# Swapping side chains on a nanobody against CcgAII

A tyrosine sits on a helix of the CcgAII protein from Enterobacterales, just past a short glycine-cysteine-valine loop. It is our landmark as we follow a nanobody through a series of script-chosen swaps, each made on the best design so far. Every structure and binding change here is a computer prediction, not a measurement.

Target sequence: MCEYHDYEIINKYRNIFSELSKTEQSRCGCVYEMYQRNLSTAIDGYLSELTQEDKRKVIQLARAEFDYISPEEITEAIRQNQEDGYCSHGLDPNCCPLGCGDI

Starting nanobody: QVQLVETGGGSVQAGDSLTLSCAASERTFSKLNIGWYRQVPGKEREPVAALNPGGRYINYADSVEGRFTISRDNAKNTMYLRMSSLKPEDTAVYYCAAYYPDPGRPRTYYWGQGTQVTVSS

In silico complex, binder last:
């Protein structure tokens, strides 16, 4: 059973991250990987304000419900995409659903 | 390999509703990004709707927003496209699609064979 503090922290950040998700969806709209990277970066800003104990719990929430990937994972994904010939959104430019091949 | 099979297409009148279904063969279906695309003969396949595993990312083409709804049932490994207020312009072959969202995985879309939707005036 979660402690009352853990319940409050998780609910607080679920609400915050839900609003961030809505914002990033409206801005990135059409490309999932841009949404995922931008949302994860916004989440990182909130993680820096937490104690290490609370951070672990909030990261678990972010990964479970908000598709969170770490800054290190983002950096590696960008490097791999460039080596594999994918566009900046992580897709084959000709197969990008939103026409990234025009960029 | 992920195998996808669409059902639910058919001929209807303008203003009618249809729901397309797409069954997936993959036990990790709950971890896939899913989407619907459509193609008119002689034109490029275009996106219609997309949905991430958690349901918080959802995107629609401008031409269908407010009329179409994408959803998934992870227990049945099935995705849906509920289409309402159909117009003749919605006539196309509809394809379901899926891919893994993980940053380190290949960006390969898995496609169904397509189902025809025809909307008459």
């Amino acid at each position: 059973m979660c402690e009352y503090h853990d319940y409050e922290i998780i609910n607080k950040y679920r609400n915050i991250f839900s609003e961030l998700s809505k914002t990033e969806q409206s801005r990135c709209g059409c490309v999932y990987e841009m949404y995922q990277r931008n949302l994860s970066t916004a989440i990182d800003g909130y993680l820096s304000e937490l104690t290490q104990e609370d951070k672990r719990k909030v990261i678990q929430l972010a990964r479970a419900e908000f598709d969170y990937i770490s800054p290190e994972e983002i950096t590696e994904a960008i490097r791999q995409n460039q080596e594999d010939g994918y566009c900046s959104h992580g897709l084959d430019p000709n197969c990008c659903p939103l026409g990234c091949g025009d960029i | 390999q992920v195998q996808l099979v669409e059902t639910g297409g058919g001929s209807v009148q303008a203003g009618d509703s249809l729901t397309l279904s797409c069954a997936a063969s993959e036990r990790t279906f709950s971890k896939l990004n899913i989407g619907w695309y459509r193609q008119v003969p002689g034109k490029e396949r275009e996106p219609v709707a997309a949905l991430n595993p958690g349901g918080r990312y959802i995107n629609y083409a401008d031409s269908v927003e407010g009329r179409f709804t994408i959803s998934r049932d992870n227990a049945k490994n099935t995705m849906y496209l509920r289409m309402s207020s159909l117009k003749p312009e919605d006539t196309a072959v509809y394809y379901c699609a899926a891919y893994y969202p993980d940053p380190g995985r290949p960006r390969t879309y898995y496609w169904g064979q397509g189902t025809q939707v025809t909307v008459s005036s």

Residues are numbered sequentially along each chain, not by an antibody scheme. CDR1, CDR2 and CDR3 are the binder's variable loops.

## P106R

Q: Does P106R, in CDR3, set the starting design back?

A: No, predicted binding improves. The starting design cannot be placed reliably on the target, whereas this variant settles with R106 grazing target Q80 and D84. A positive charge may suit that acidic neighbor, though such light contact explains little. P106R is carried forward.

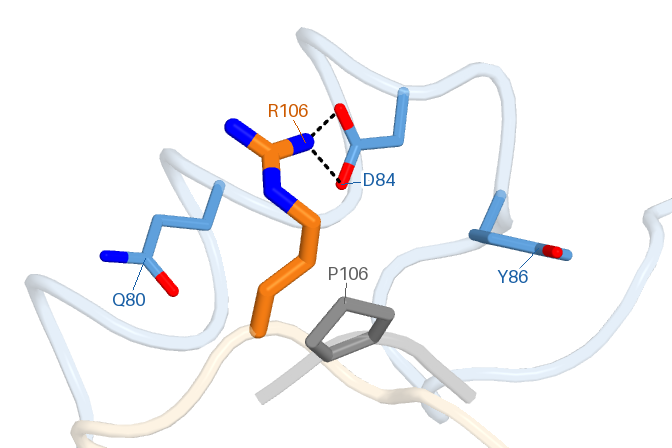
P106R near target Q80, D84 and Y86, with the old side chain gray, the new one orange and target residues blue. Each close-up shows one of several predicted models, with close polar atoms joined by dashes; only those that persist from model to model count as bonds in the text.

## N52L, I58V and Y109W

Q: Do N52L, I58V and Y109W make the nanobody bind better?

A: No, predicted binding is far worse. Beforehand, binder N52 hydrogen-bonds to target D67, the I58 backbone bonds to target Q25, and Y109 brushes target E33. The variant has no dependable placement. Leucine cannot supply asparagine's side-chain bond, but any of these swaps could be responsible.

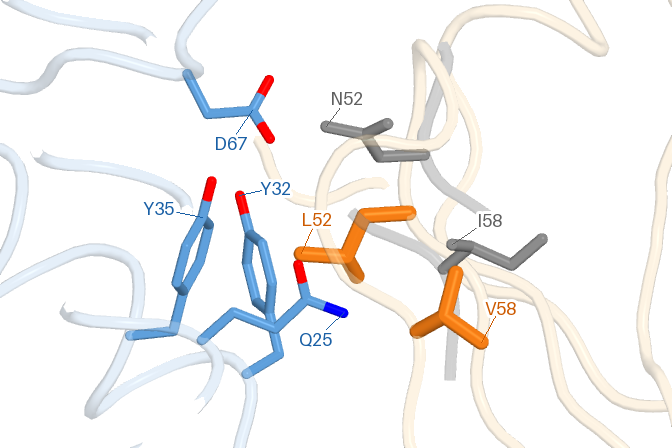
N52L and I58V with target Q25, Y32, Y35 and D67.

## N59E, P101R and G104L

Q: Does the variant with N59E, P101R and G104L match, exceed or fall short of the best design so far?

A: It falls far short in the prediction. Binder N59 lies against target G29 and C30, bonding to the G29 backbone. Binder P101 rests on target Y32 and bonds through its backbone to Q36, while binder G104 skims target Q80. The swaps add bulk or charge at each spot, and no convincing complex emerges.

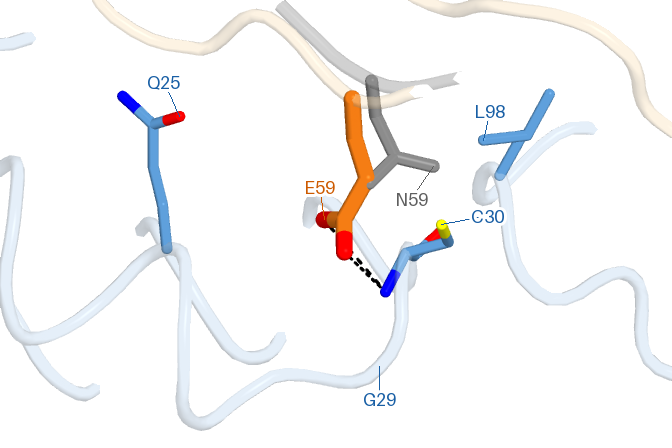
N59E with target Q25, G29, C30 and L98.

## P101D

Q: Will P101D let the binder engage the target more strongly?

A: No, it is predicted to engage less strongly. Without the proline that sits against target Y32 and bonds to Q36, the binder's position becomes uncertain. Proline's rigid, nonpolar ring probably shapes CDR3 and suits the aromatic surface better than a charge does.

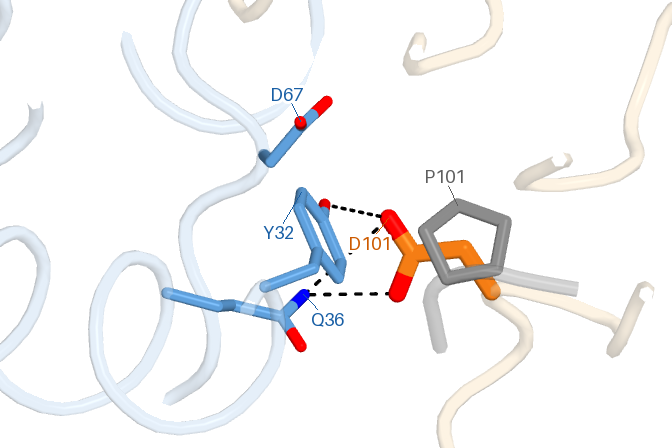
P101D with target Y32, Q36 and D67.

## R56S, Y57S and R106F

Q: Do R56S, Y57S and R106F undermine what the best design so far does well?

A: Yes, predicted binding drops sharply. Binder R56 forms a salt bridge with target E65, bonds to S18 and leans on F66. Binder Y57 nestles among target Q25, Y32 and Y35. Serines are probably too short for either job, although R106F may share the blame. The variant cannot be placed with confidence.

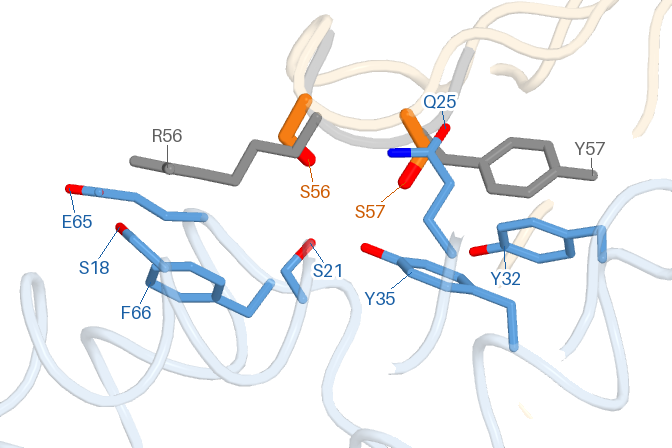
R56S and Y57S, laid onto the earlier design's pose, with target S18, Y32, Y35, E65 and F66.

## Y57W

Q: Does Y57W, in CDR2, make the nanobody bind better?

A: Yes, predicted binding rises greatly. Tryptophan keeps tyrosine's contacts with target Y32 and Y35 and its hydrogen bond to the G29 backbone, and now presses against G29 instead of Q25. Its broader ring likely fills this patch better while still offering a hydrogen-bond donor.

Elsewhere, binder R56 loses both a close approach to the like-charged target R14 and a backbone bond to target Q25, and binder Y99 eases off target Y32. Y57W is carried forward.

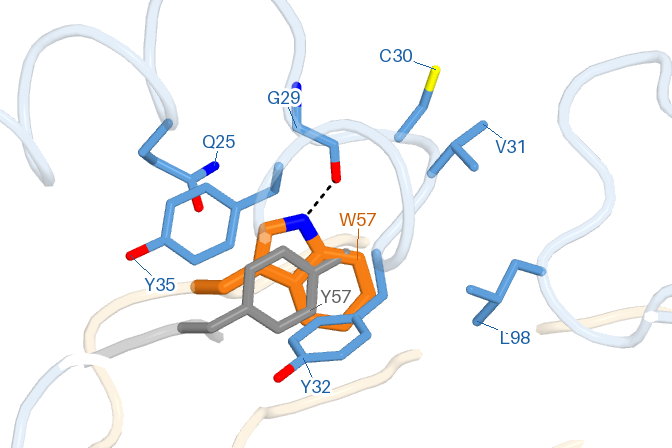
Y57W with target Q25, G29, Y32 and Y35.

## I58T

Q: Does the I58T variant retain, exceed or fall short of the binding of the best design so far?

A: It is predicted to fall short. Both residues bond to target Q25 through the binder's backbone, so the contacts do not explain the loss.

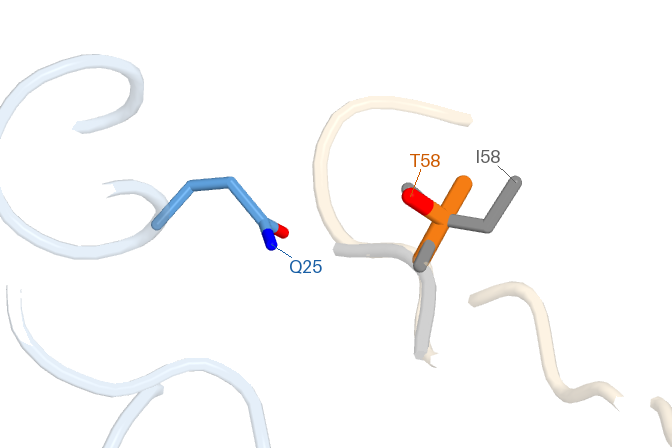
I58T beside target Q25.

## R107L

Q: Will R107L, in CDR3, give the binder a stronger hold?

A: No, the modelled hold is much weaker. Leucine preserves arginine's contact with target Y86 but cannot form its salt bridge with D84. That suggests the charge matters here, and nonpolar contact alone is a poor substitute.

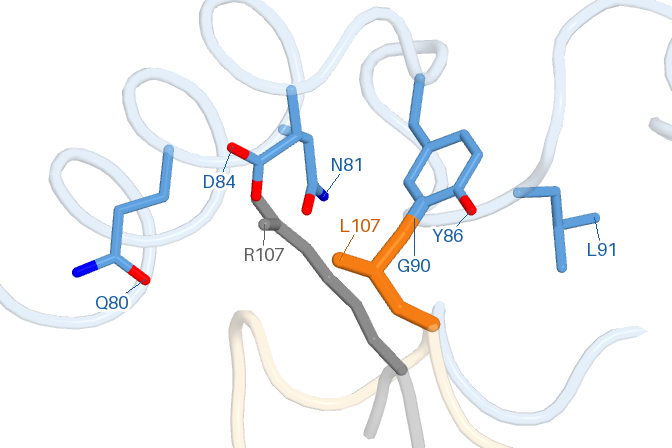
R107L with target N81, D84 and Y86.

## P103L

Q: Does P103L undermine the best design so far?

A: Yes, predicted binding weakens. Binder P103 fits against target I69 and A77, while leucine keeps only I69 and the nanobody shifts. The compact proline may hold CDR3 in a shape that matches this nonpolar patch.

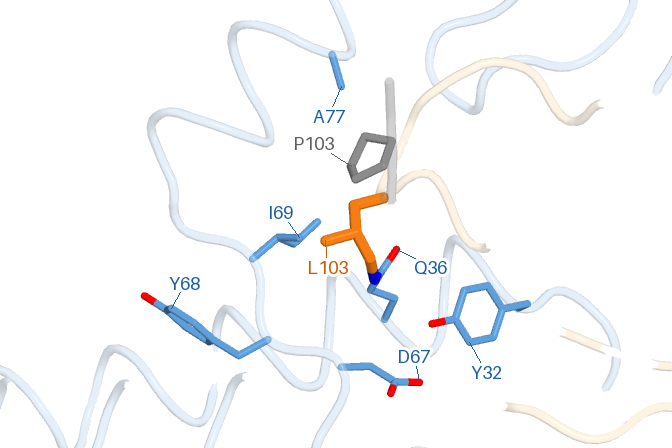
P103L with target Y68, I69 and A77.

## R106N

Q: Does R106N improve binding?

A: No, the variant is predicted to bind worse. In the best design so far, binder R106 now lies along target Y32 and E33, forming a salt bridge with E33 and a hydrogen bond to Q36. Asparagine makes no lasting contact, plausibly because it is shorter and neutral. Binder R105 picks up target Q80, evidently too little to compensate.

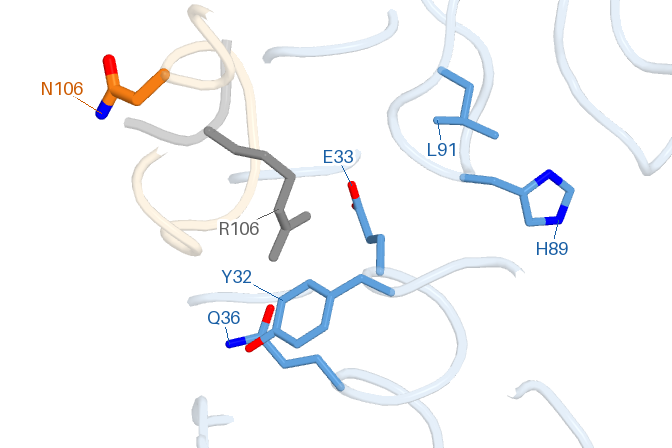
R106N with target Y32, E33 and Q36.

## P53Y

Q: Does the P53Y variant match, beat or trail the best design so far?

A: It roughly matches it in predicted binding. Proline only grazes target D67, whereas tyrosine rests against it and bonds to the backbones of target R63 and D67. The nanobody shifts, with binder P101 bonding to target Q36 and binder R105 reaching target Q80 and D84. The added contacts bring no clear gain, and the swap is not kept.

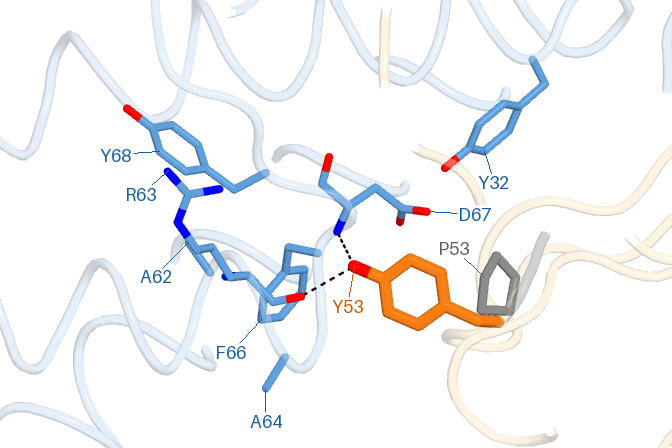
P53Y with target Y32, R63 and D67.

## N52R, N59V and R106W

Q: Will N52R, N59V and R106W let the binder engage more strongly?

A: No, far less strongly, according to the prediction. Binder N52 touches target Y32 and bonds to D67, binder N59 meets target G29 and C30, and binder R106 pairs with target E33. After the swaps, no reliable arrangement emerges. Crowding at position 52 or lost charge at 106 could contribute, but neither is isolated.

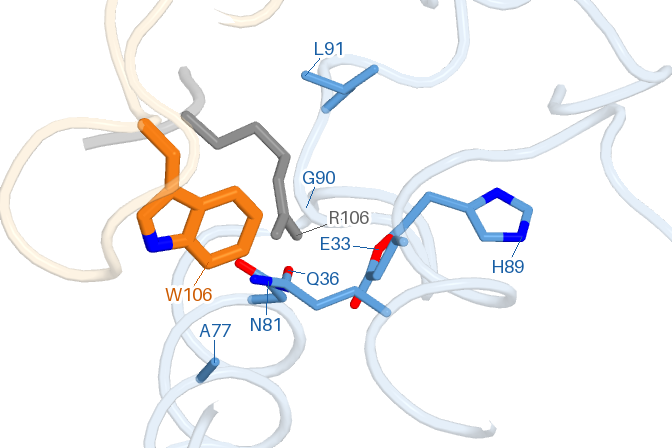
R106W, laid onto the earlier design's pose, with target E33, Q36, A77 and N81.

## N52S and P53W

Q: Do N52S and P53W undermine what the binder already does well?

A: No, they build on it, and predicted binding improves. Serine preserves asparagine's contact with target Y32 and its bond to D67. Tryptophan reaches well beyond proline, bonding to target Y32 and lying against R63 and D67.

As the nanobody shifts, the backbone of binder G54 bonds to target D67, and binder W57 gains contact with target Q25 and C30. The small residue may make room for its large neighbor, but the credit belongs to the pair. Both are carried forward.

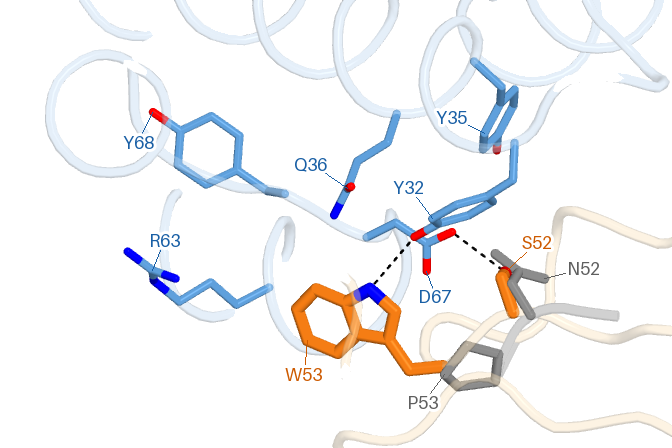
P53W and N52S with target Y32, R63 and D67.

## D102N

Q: Does D102N, in CDR3, make the nanobody bind better?

A: No, predicted binding stays about the same. Aspartate only skirts target E33, A77 and N81, and asparagine just brushes A77. The charge seems to matter little at such a loose contact. The binder keeps D102.

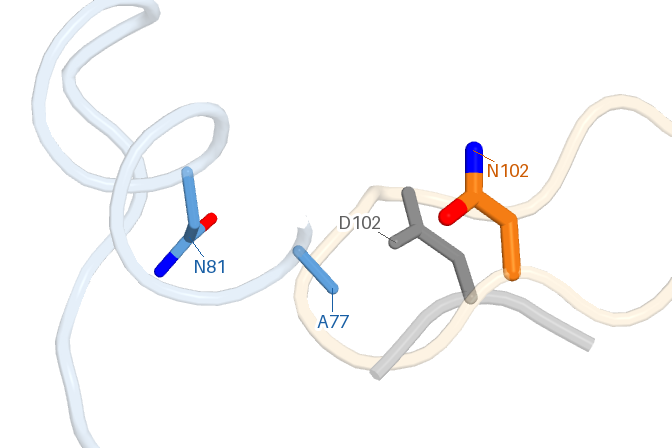
D102N with target A77 and N81.

## W57T and R106W

Q: Does the variant with W57T and R106W match, exceed or fall short of the best design so far?

A: It is predicted to fall far short. Binder W57 spans target Q25, C30, Y32 and Y35 and bonds to the G29 backbone, while binder R106 now rests on target Y86. The variant finds no trustworthy fit. Threonine likely covers too little of tryptophan's patch, though R106W may also hurt.

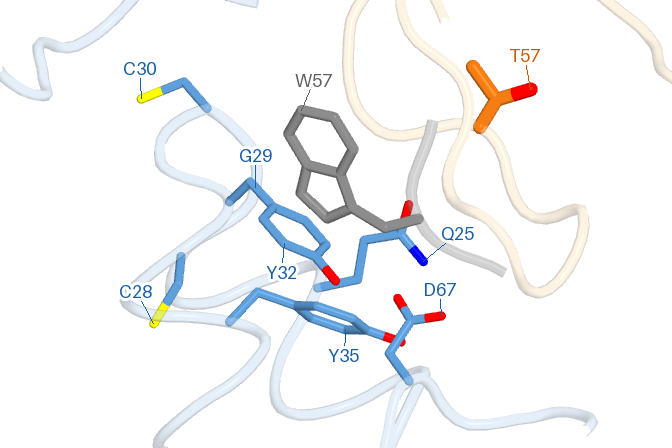
W57T, laid onto the earlier design's pose, with target Q25, G29, C30, Y32 and Y35.

## W53Y, G54S and Y99R

Q: Will W53Y, G54S and Y99R let the binder engage more strongly?

A: Yes, modelled binding is stronger. Binder Y53 trades tryptophan's bond to target Y32 for bonds to the R63 and D67 backbones. Binder S54 bonds to target D67, as glycine's backbone does, and adds contact with E65. Binder Y99 only skims target Y32, E33 and I103, whereas arginine lies against I103, the target's last residue, and bonds to its backbone.

Binder N33, W57 and P101 gain contacts with target I103, V31 and Q36 respectively, while binder R106 leaves target Y86. The three swaps share the credit and are carried forward.

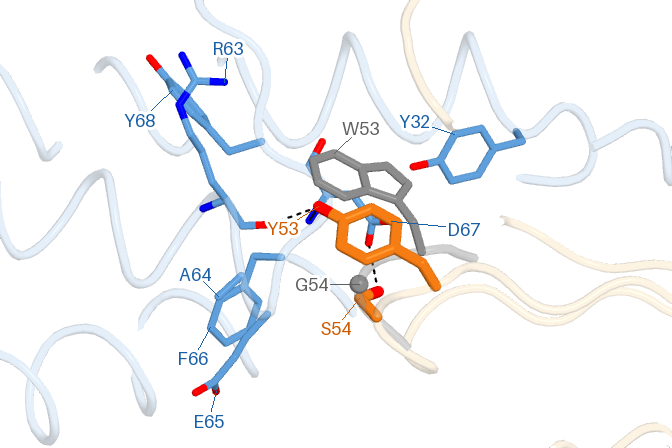
W53Y and G54S with target R63, E65 and D67.

## Y53N and R107K

Q: Do Y53N and R107K undermine the best design so far?

A: Yes, predicted binding declines. Asparagine loses tyrosine's backbone bonds and hardly reaches target Y32 and D67. Lysine forms a salt bridge with target D84, where arginine now pairs with E33. Binder Y109 gains a bond to target D102, but binder N33 loses target I103, and binder R105 loses target N81 and Y86. Shorter reach at either position could be the cause.

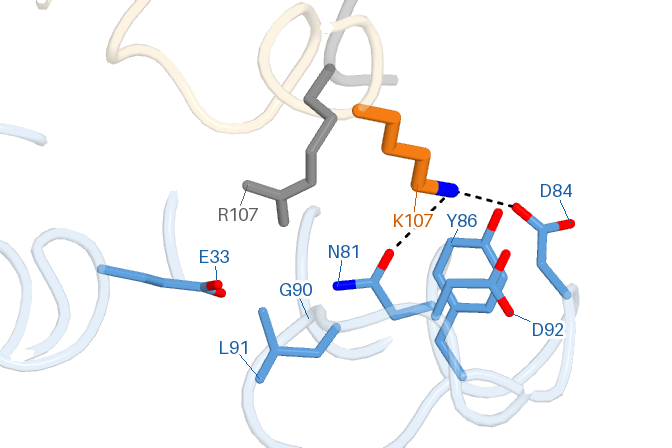
R107K with target E33, N81, D84 and Y86.

## R99G

Q: Does R99G make the nanobody bind better?

A: No, it is expected to bind worse. Glycine gives up arginine's hold on target I103 and finds no stable partner. The nanobody shifts, and binder N33, P47 and P101 come away from target I103, G101 and Y32 respectively. New links from binder R106 to target E33 and binder R107 to target N81 do not make up the difference. Arginine appears to help secure the target's tail.

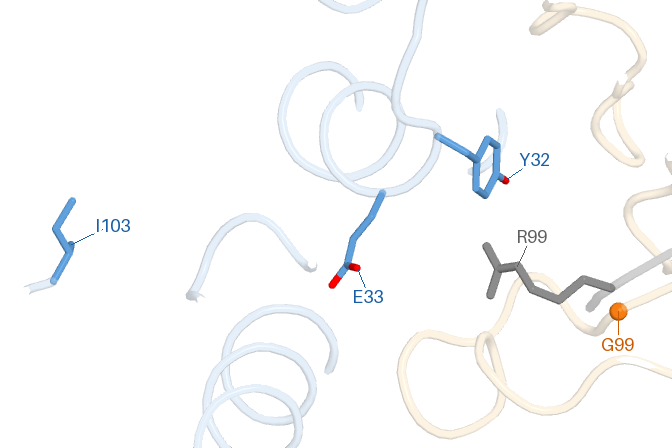
R99G with target Y32, E33 and I103.

## Y53P, W57Y and R99Y

Q: With Y53P, W57Y and R99Y restoring three starting residues, does binding hold, rise or fall?

A: It falls steeply in the prediction. Binder P53 loses the bonds to the target R63 and D67 backbones, and binder Y99 bonds to target E33 instead of I103. Binder Y57 still meets target Y32 and Y35 and bonds to the nearby backbone. The nanobody shifts, with binder N33 and P47 releasing the target's tail. The result fits the earlier preference for tryptophan at 57, but cannot be pinned on one swap.

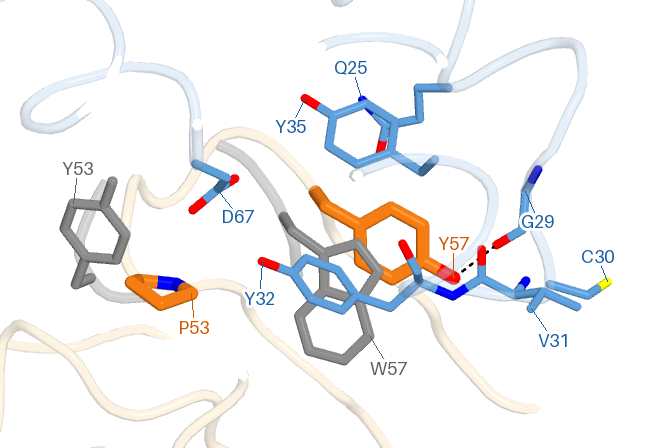
W57Y and Y53P with target G29, V31, Y32, Y35 and D67.

## The resulting design

The best design overall comes from the W53Y, G54S and Y99R variant. Relative to the start, it carries N52S, P53Y, G54S, Y57W, Y99R and P106R. It is predicted to bind far better, with a confidently modelled interface.

Final sequence: QVQLVETGGGSVQAGDSLTLSCAASERTFSKLNIGWYRQVPGKEREPVAALSYSGRWINYADSVEGRFTISRDNAKNTMYLRMSSLKPEDTAVYYCAARYPDPGRRRTYYWGQGTQVTVSS

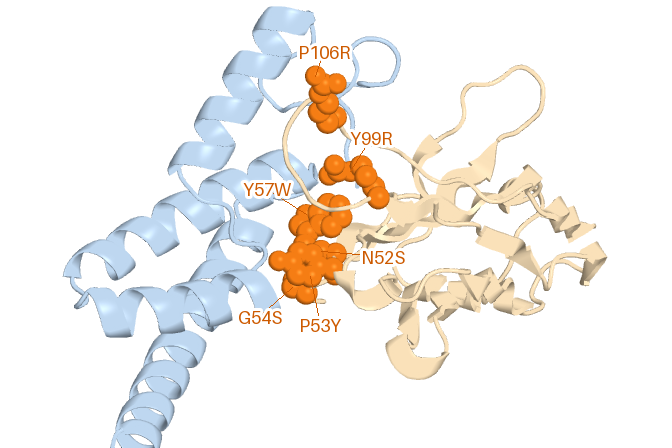
The whole final complex, with the target pale blue, the binder pale orange and side chains that differ from the start as orange spheres.

## What CcgAII wants from a binder

The predictions most clearly favor tryptophan at binder position 57, covering target Y32, Y35 and the adjoining loop while bonding to the G29 backbone. Nearby, they favor small polar residues at binder positions 52 and 54 flanking an aromatic hydrogen-bond donor at 53, facing target D67. That support comes from combined swaps, since tyrosine at 53 alone changes little. Binder R56 supplies a salt bridge to target E65, though it is never tested alone.

In CDR3, the predictions favor arginine at 99 for the target's tail, prolines at 101 and 103 against target Y32 and the I69/A77 patch, and arginines at 106 and 107 near the acidic target E33 and D84. The partners of those last arginines vary between designs, and R106 has no firm contact in the final one.

The swaps to avoid are those that shrink binder W57, strip the charge from 99, 106 or 107, replace the prolines at 101 or 103, or put threonine at 58. Extra contacts alone are no guarantee of better predicted binding.